The target is a ladderlectin-like protein from Euteleosteomorpha: PVLEEAAAPESRFNYCPDGWYSHNSRCFIVSNTASTWFSAEEHCTGLGAHLASATNPREYAFLQEITKRSGLSNAWLGGFRLQSRWMWIDSQGLYYTNWYSQSSSSSYPCMYLTTSNGWCNTQCTSSLRFICSKNPFTC

The starting binder is a nanobody: QLQLVESGGGLVQAGGSMRLSCAASGSALVFWSGWHRQAPGKQRELVAAILGRVTNYDDSVKGRFTISRDNTKNTVYLQMNSLKVEDTAVYYCARRVFVPRRLERYWGQGTQVTVSS

Modelled complex:
Amino acid sequence: PVLEEAAAPESRFNYCPDGWYSHNSRCFIVSNTASTWFSAEEHCTGLGAHLASATNPREYAFLQEITKRSGLSNAWLGGFRLQSRWMWIDSQGLYYTNWYSQSSSSSYPCMYLTTSNGWCNTQCTSSLRFICSKNPFTC
Amino acid sequence: QLQLVESGGGLVQAGGSMRLSCAASGSALVFWSGWHRQAPGKQRELVAAILGRVTNYDDSVKGRFTISRDNTKNTVYLQMNSLKVEDTAVYYCARRVFVPRRLERYWGQGTQVTVSS
Repeated sequence: PVLEEAAAPESRFNYCPDGWYSHNSRCFIVSNTASTWFSAEEHCTGLGAHLASATNPREYAFLQEITKRSGLSNAWLGGFRLQSRWMWIDSQGLYYTNWYSQSSSSSYPCMYLTTSNGWCNTQCTSSLRFICSKNPFTC
Repeated sequence: QLQLVESGGGLVQAGGSMRLSCAASGSALVFWSGWHRQAPGKQRELVAAILGRVTNYDDSVKGRFTISRDNTKNTVYLQMNSLKVEDTAVYYCARRVFVPRRLERYWGQGTQVTVSS
């Protein structure tokens, strides 16, 4: 049948769902609601996504810009600390860092972006809007 | 391959208590554990989550439910006190685990909790 794979199309186009921003072969959306870091990640997984990682300076600047466009000064990112290591919930490697402020307190294991500076950490139970990220669809 | 085994569900009278358990088999490092529930005709909702020492609860269960874990047994628990009929649902254990190059979520089979008045 026509639907039977002939070879899947090459990934000539990557595109994101309506309402999502596209940047460097990833899709991003800023939430309309605020929540705890845990609930934010659950919201993103319901969209087939995760809380966003920022893996290089251009990507962080892009995330700052879309956050600012939504009228926000901060937003949750997918960074979390477990056993003294910072990790991205979407499993991207956390090699690039851009801390404006980093508390060593074990009470602050969740990461948020600021639109004016590098990222910070705080209590995961704070209520912030957030950015989800996922891989684009291919055609 | 991670397998999750839930136990501890059943019938309980309103005001009563119950403890759910979720044991994981396998050696994968578990980062995030949670309990979700799904009442008939409703969407599955997050009830409680734990990451490291940090916990999170849905507002409807704060003060009544406690999530905890025993890393030596690779088990997570949900202590449910002061149960209400509205807590009746199938409860699902969820675990986020590191597999090579990604975090994956695994679900238990679900355990029925029925609260009678």

The site spans a target helix bearing aromatic W37 and F38 and acidic E41 and E42, strands bearing hydrophobic F80, L82 and M87, and loop residues including T36, I89 and P109. Nobody has measured binding here, so every structure and outcome is a computed prediction.

Binder R96, in CDR3, forms a salt bridge with target E41. Can a small, neutral amide do the same job, as in R96N? The replacement is predicted to be harmful, so the start stands. The variant cannot be placed reliably on the target, but the loss of charge and reach is a likely cause.

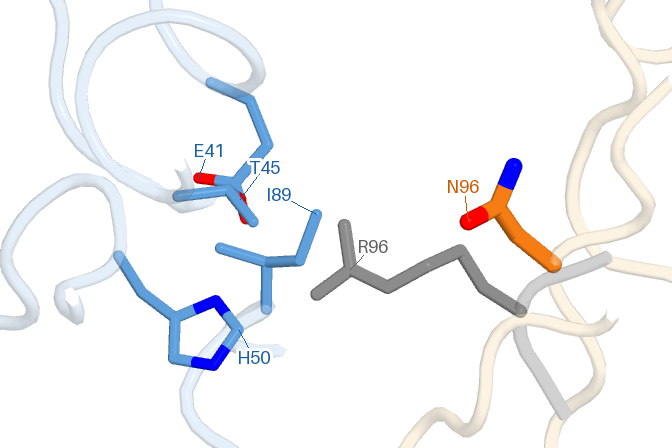
R96N, with the old side chain gray, the new one orange, and target E41, T45, H50 and I89 blue. Dashes in these pictures mark polar contacts in a single prediction; the text goes by what most predictions agree on, which may be fewer bonds.

In CDR2, L51 rests against target W37, F38 and F80. What happens when L51Y offers those rings an aromatic partner? It comes out behind in the prediction, and leucine stays. No dependable pose emerges; perhaps tyrosine's rigid ring fits the space poorly.

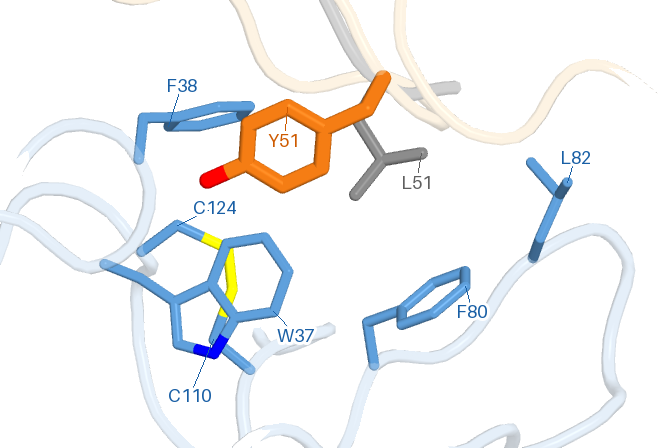
L51Y laid onto the earlier pose, near target W37, F38 and F80.

The next round pairs R96Y, at the salt bridge to E41, with R102K, at a CDR3 residue that only grazes target S91. How does the pair fare? It is predicted to be deleterious and is dropped. The new contacts are uncertain. Losing R96 is the likelier cause, though the two replacements are not separated here.

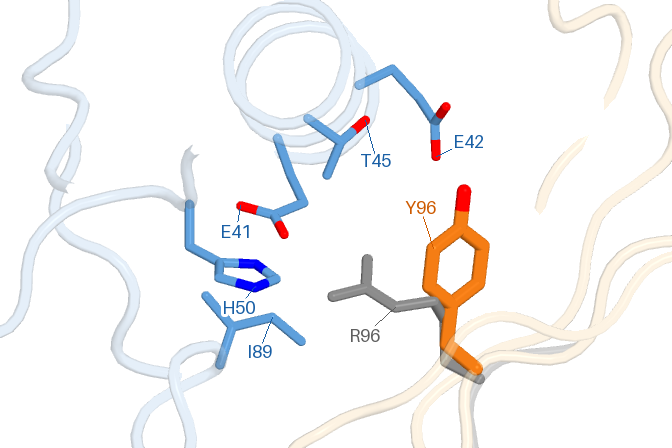
R96Y laid onto the earlier pose, near target E41, E42 and I89.

N56, in CDR2, hydrogen-bonds to target T36 and lies against F38. Does it matter if N56D adds a negative charge while keeping nearly the same shape? The modelled interface improves greatly, making this the best design so far. Aspartate keeps both contacts and also packs against T36. A carboxylate may accept the hydrogen bond more strongly, although so small a contact change hardly explains the size of the gain.

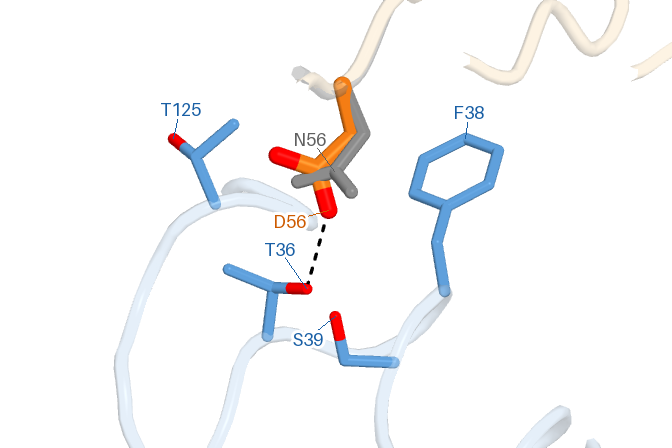
N56D beside target T36, F38, S39 and T125.

In this design, binder R96 packs against target E41 and forms salt bridges with both E41 and E42. Would the purely hydrophobic side chain of R96L serve? The variant falls far behind in the prediction and is set aside. It has no trustworthy pose, presumably because leucine offers the acids no partner.

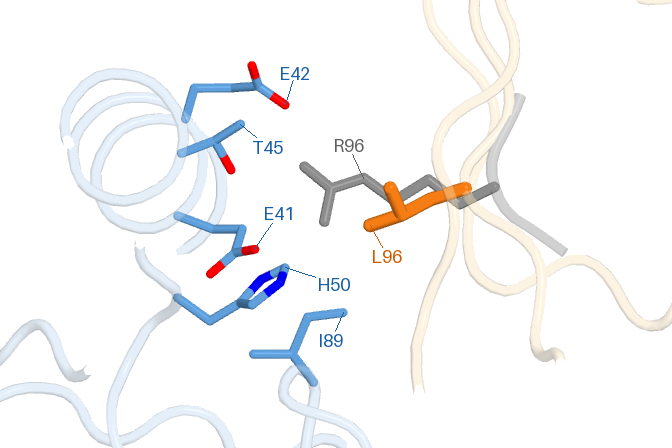
R96L laid onto the earlier pose, near target E41, E42 and I89.

What about L51I, which puts an isomer in place of the leucine touching target W37, F38 and F80? This is predicted to be very harmful, so L51 remains. With no reliable pose, the reason is a guess: branching nearer the backbone may spoil the fit. Together with the tyrosine result, this suggests that shape matters here beyond hydrophobicity.

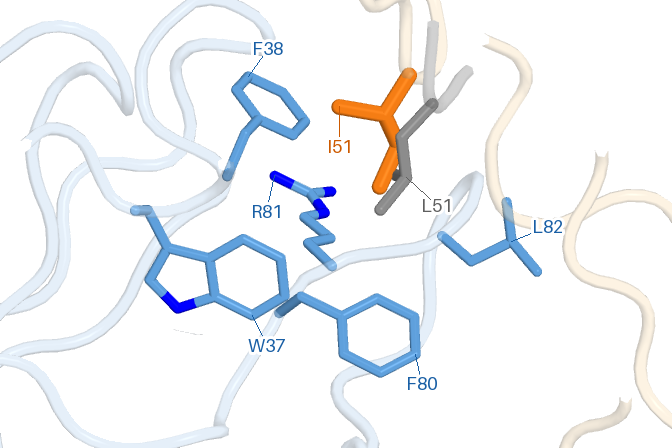
L51I beside target W37, F38, F80 and L82.

F98, in CDR3, leans on target M87. What follows when F98L removes its ring? The replacement is predicted to be beneficial and is carried forward. Leucine still meets M87, while binder L103 gains contact with target F80. The smaller side chain may let the loop settle against the hydrophobic strands.

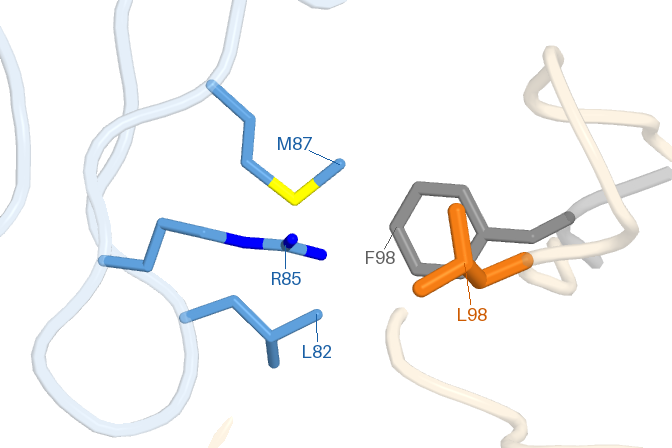
F98L beside target L82, R85 and M87.

In CDR1, L29 brushes target L82 and Q83, while W32 lies across W37, F38, E41 and E42. How do L29F and W32R do together? The modelled interface deteriorates sharply, and neither is kept. The binder's placement becomes uncertain. Arginine might suit the acids yet sit badly beside the aromatic rings, or phenylalanine might crowd its neighbours; this round cannot tell which.

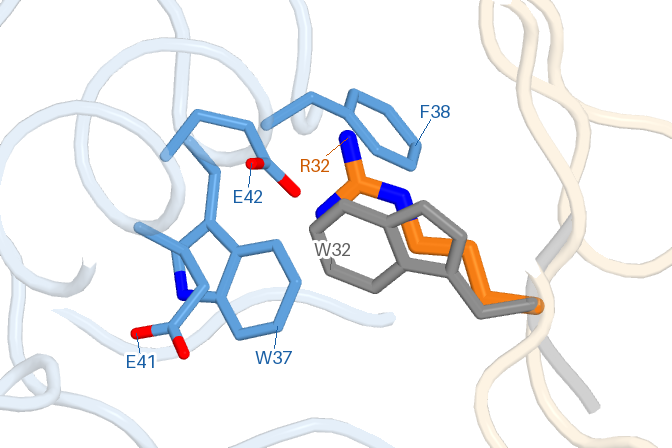
W32R laid onto the earlier pose, near target W37, F38, E41 and E42.

W32L shrinks that same tryptophan on the target helix, while R53E reverses the charge of a CDR2 residue that now has no lasting target contact. What is their joint effect? The pair comes out ahead in the prediction, and both enter the best design so far. L32 touches only F38, and E53 stays free of steady contact. Elsewhere, binder L51 reaches target P109 and binder D56 reaches target T125. Less bulk at 32 may let CDR2 sit closer, but the charge reversal could contribute too.

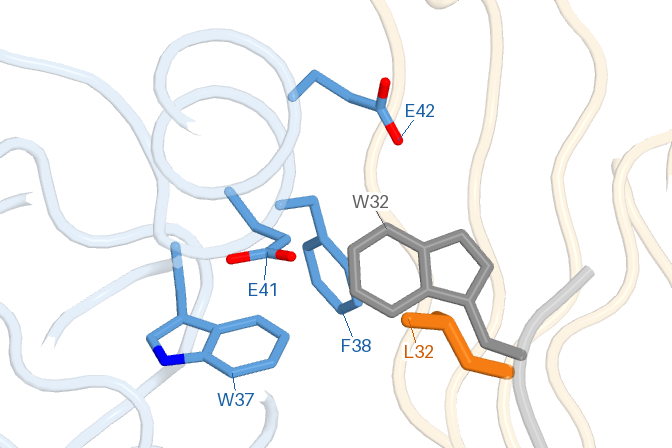
W32L beside target W37, F38, E41 and E42.

R101, in CDR3, only skims target S91. Does removing its charge with R101L make a difference? It is predicted to be neutral and is not adopted. Leucine skims S91 just as lightly, and binder L51 loses its contact with P109. Position 101 seems to be peripheral.

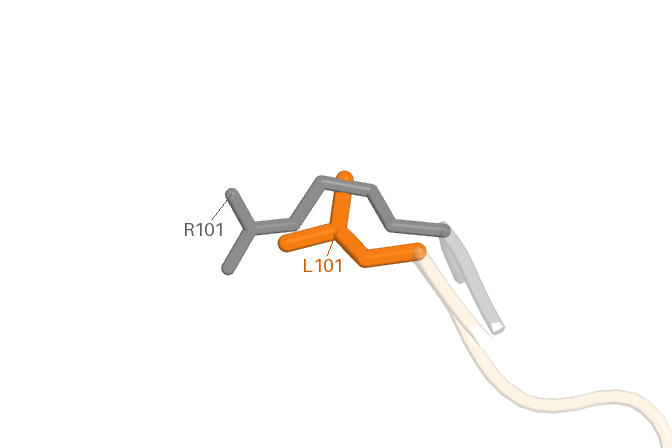
R101L, with no target residue near enough to draw.

Further along CDR3, R105 forms a salt bridge with target E42. What does R105Y do? The replacement is predicted to be harmless but brings no clear gain, so arginine stays. Tyrosine hydrogen-bonds to E42 and packs against it, while L51 again loses P109. Its hydroxyl and ring apparently make up for the missing charge.

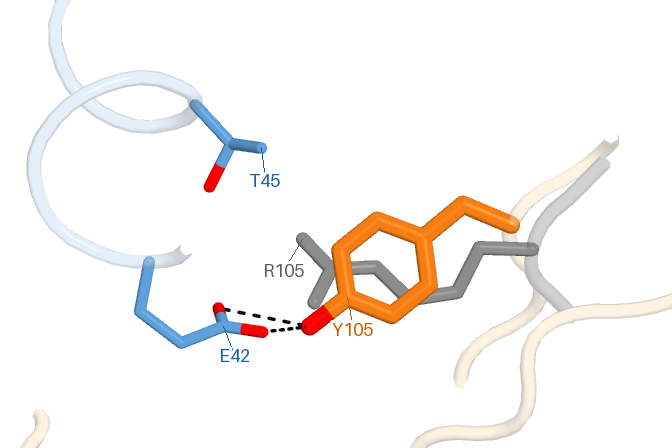
R105Y beside target E42 and T45.

Can tyrosine also stand in at binder R96, which now packs against target E41 and I89 and pairs with E41 and E42? R96Y, this time alone, is predicted to be strongly deleterious and is discarded. No convincing pose is found, which suggests that a hydroxyl cannot replace a positive charge shared between these acids.

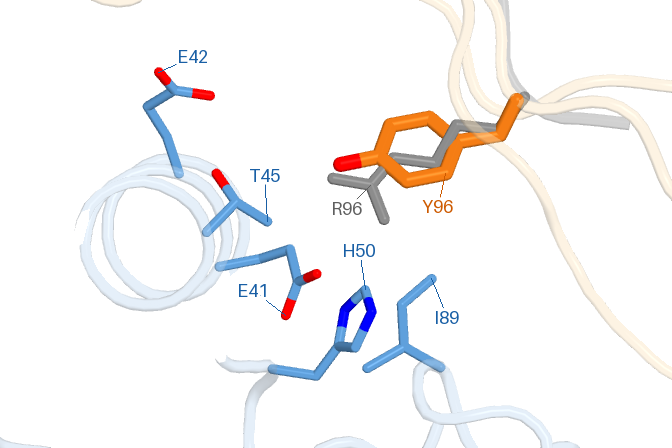
R96Y beside target E41, E42, H50 and I89.

Since R96 now touches hydrophobic I89 as well as the target's acids, how does R96L fare in this design? It comes out far behind in the prediction, and R96 is retained. Leucine only just reaches I89, binder F31 loses its packing against I89, and framework H36 loses its packing against E42. The arginine's salt bridges probably hold neighbouring contacts in place.

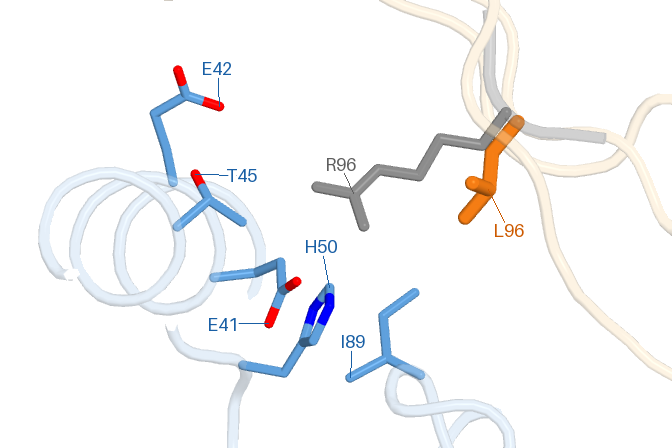
R96L beside target E41, E42, H50 and I89.

And what if R105L puts leucine in place of the other arginine paired with target E42? The modelled interface deteriorates greatly, leaving the best design so far unchanged. L105 makes no stable contact. Binder H36 gains a hydrogen bond to E42, but R96 loses its salt bridge to that acid and L51 loses P109. Since tyrosine is tolerated, position 105 seems to need a long hydrogen-bond donor, charged or not.

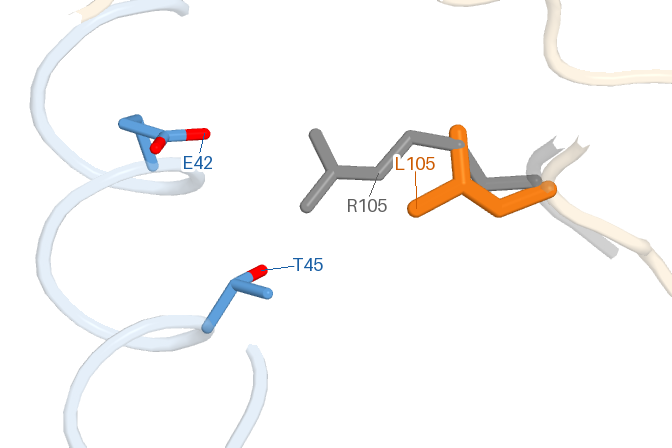
R105L beside target E42 and T45.

Binder L32 touches only target F38. Would the small, polar side chain of L32S be enough? The replacement is predicted to be very harmful and is left out. Serine finds no steady partner. Although binder F31 picks up target W37, L51 loses target F80 and V54 loses target F38. Hydrophobic bulk at 32 probably supports the packing of CDR2.

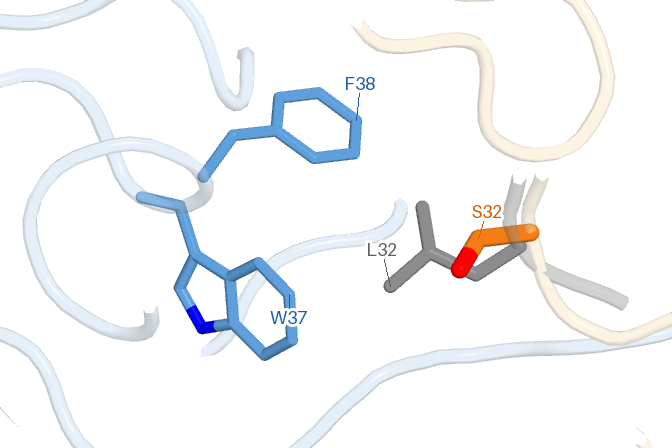
L32S beside target W37 and F38.

The best design overall carries W32L, R53E, N56D and F98L, and comes out far ahead of the start, with a confidently predicted interface: QLQLVESGGGLVQAGGSMRLSCAASGSALVFLSGWHRQAPGKQRELVAAILGEVTDYDDSVKGRFTISRDNTKNTVYLQMNSLKVEDTAVYYCARRVLVPRRLERYWGQGTQVTVSS

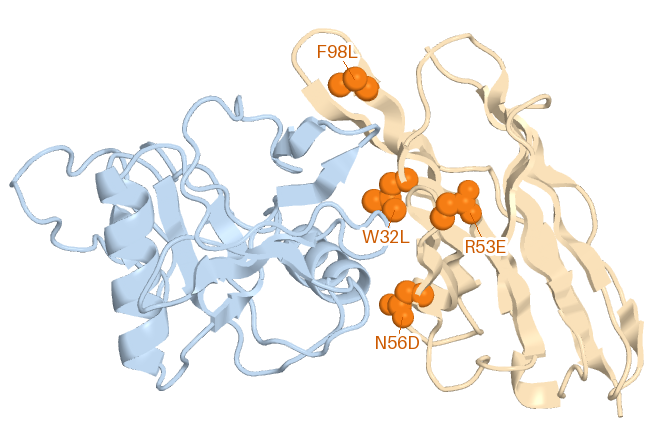
The final complex, with the target pale blue, the binder pale orange, and side chains that differ from the start as orange spheres.

So what does this target want from a binder? At its acidic E41 and E42, the predictions favor arginine at binder position 96 and a long donor, arginine or tyrosine, at 105. Around target F38 they favor leucine at 51, aspartate at 56 to hydrogen-bond with T36, and a hydrophobic residue at 32, where leucine does best in the company of E53. Against target M87, they prefer leucine to phenylalanine at 98. Binder F31, V54 and L103, with framework H36 and L46, add further packing, though none is varied here.

The predictions argue against giving up the charge at 96, putting leucine at 105 or serine at 32, and reshaping 51, even to isoleucine.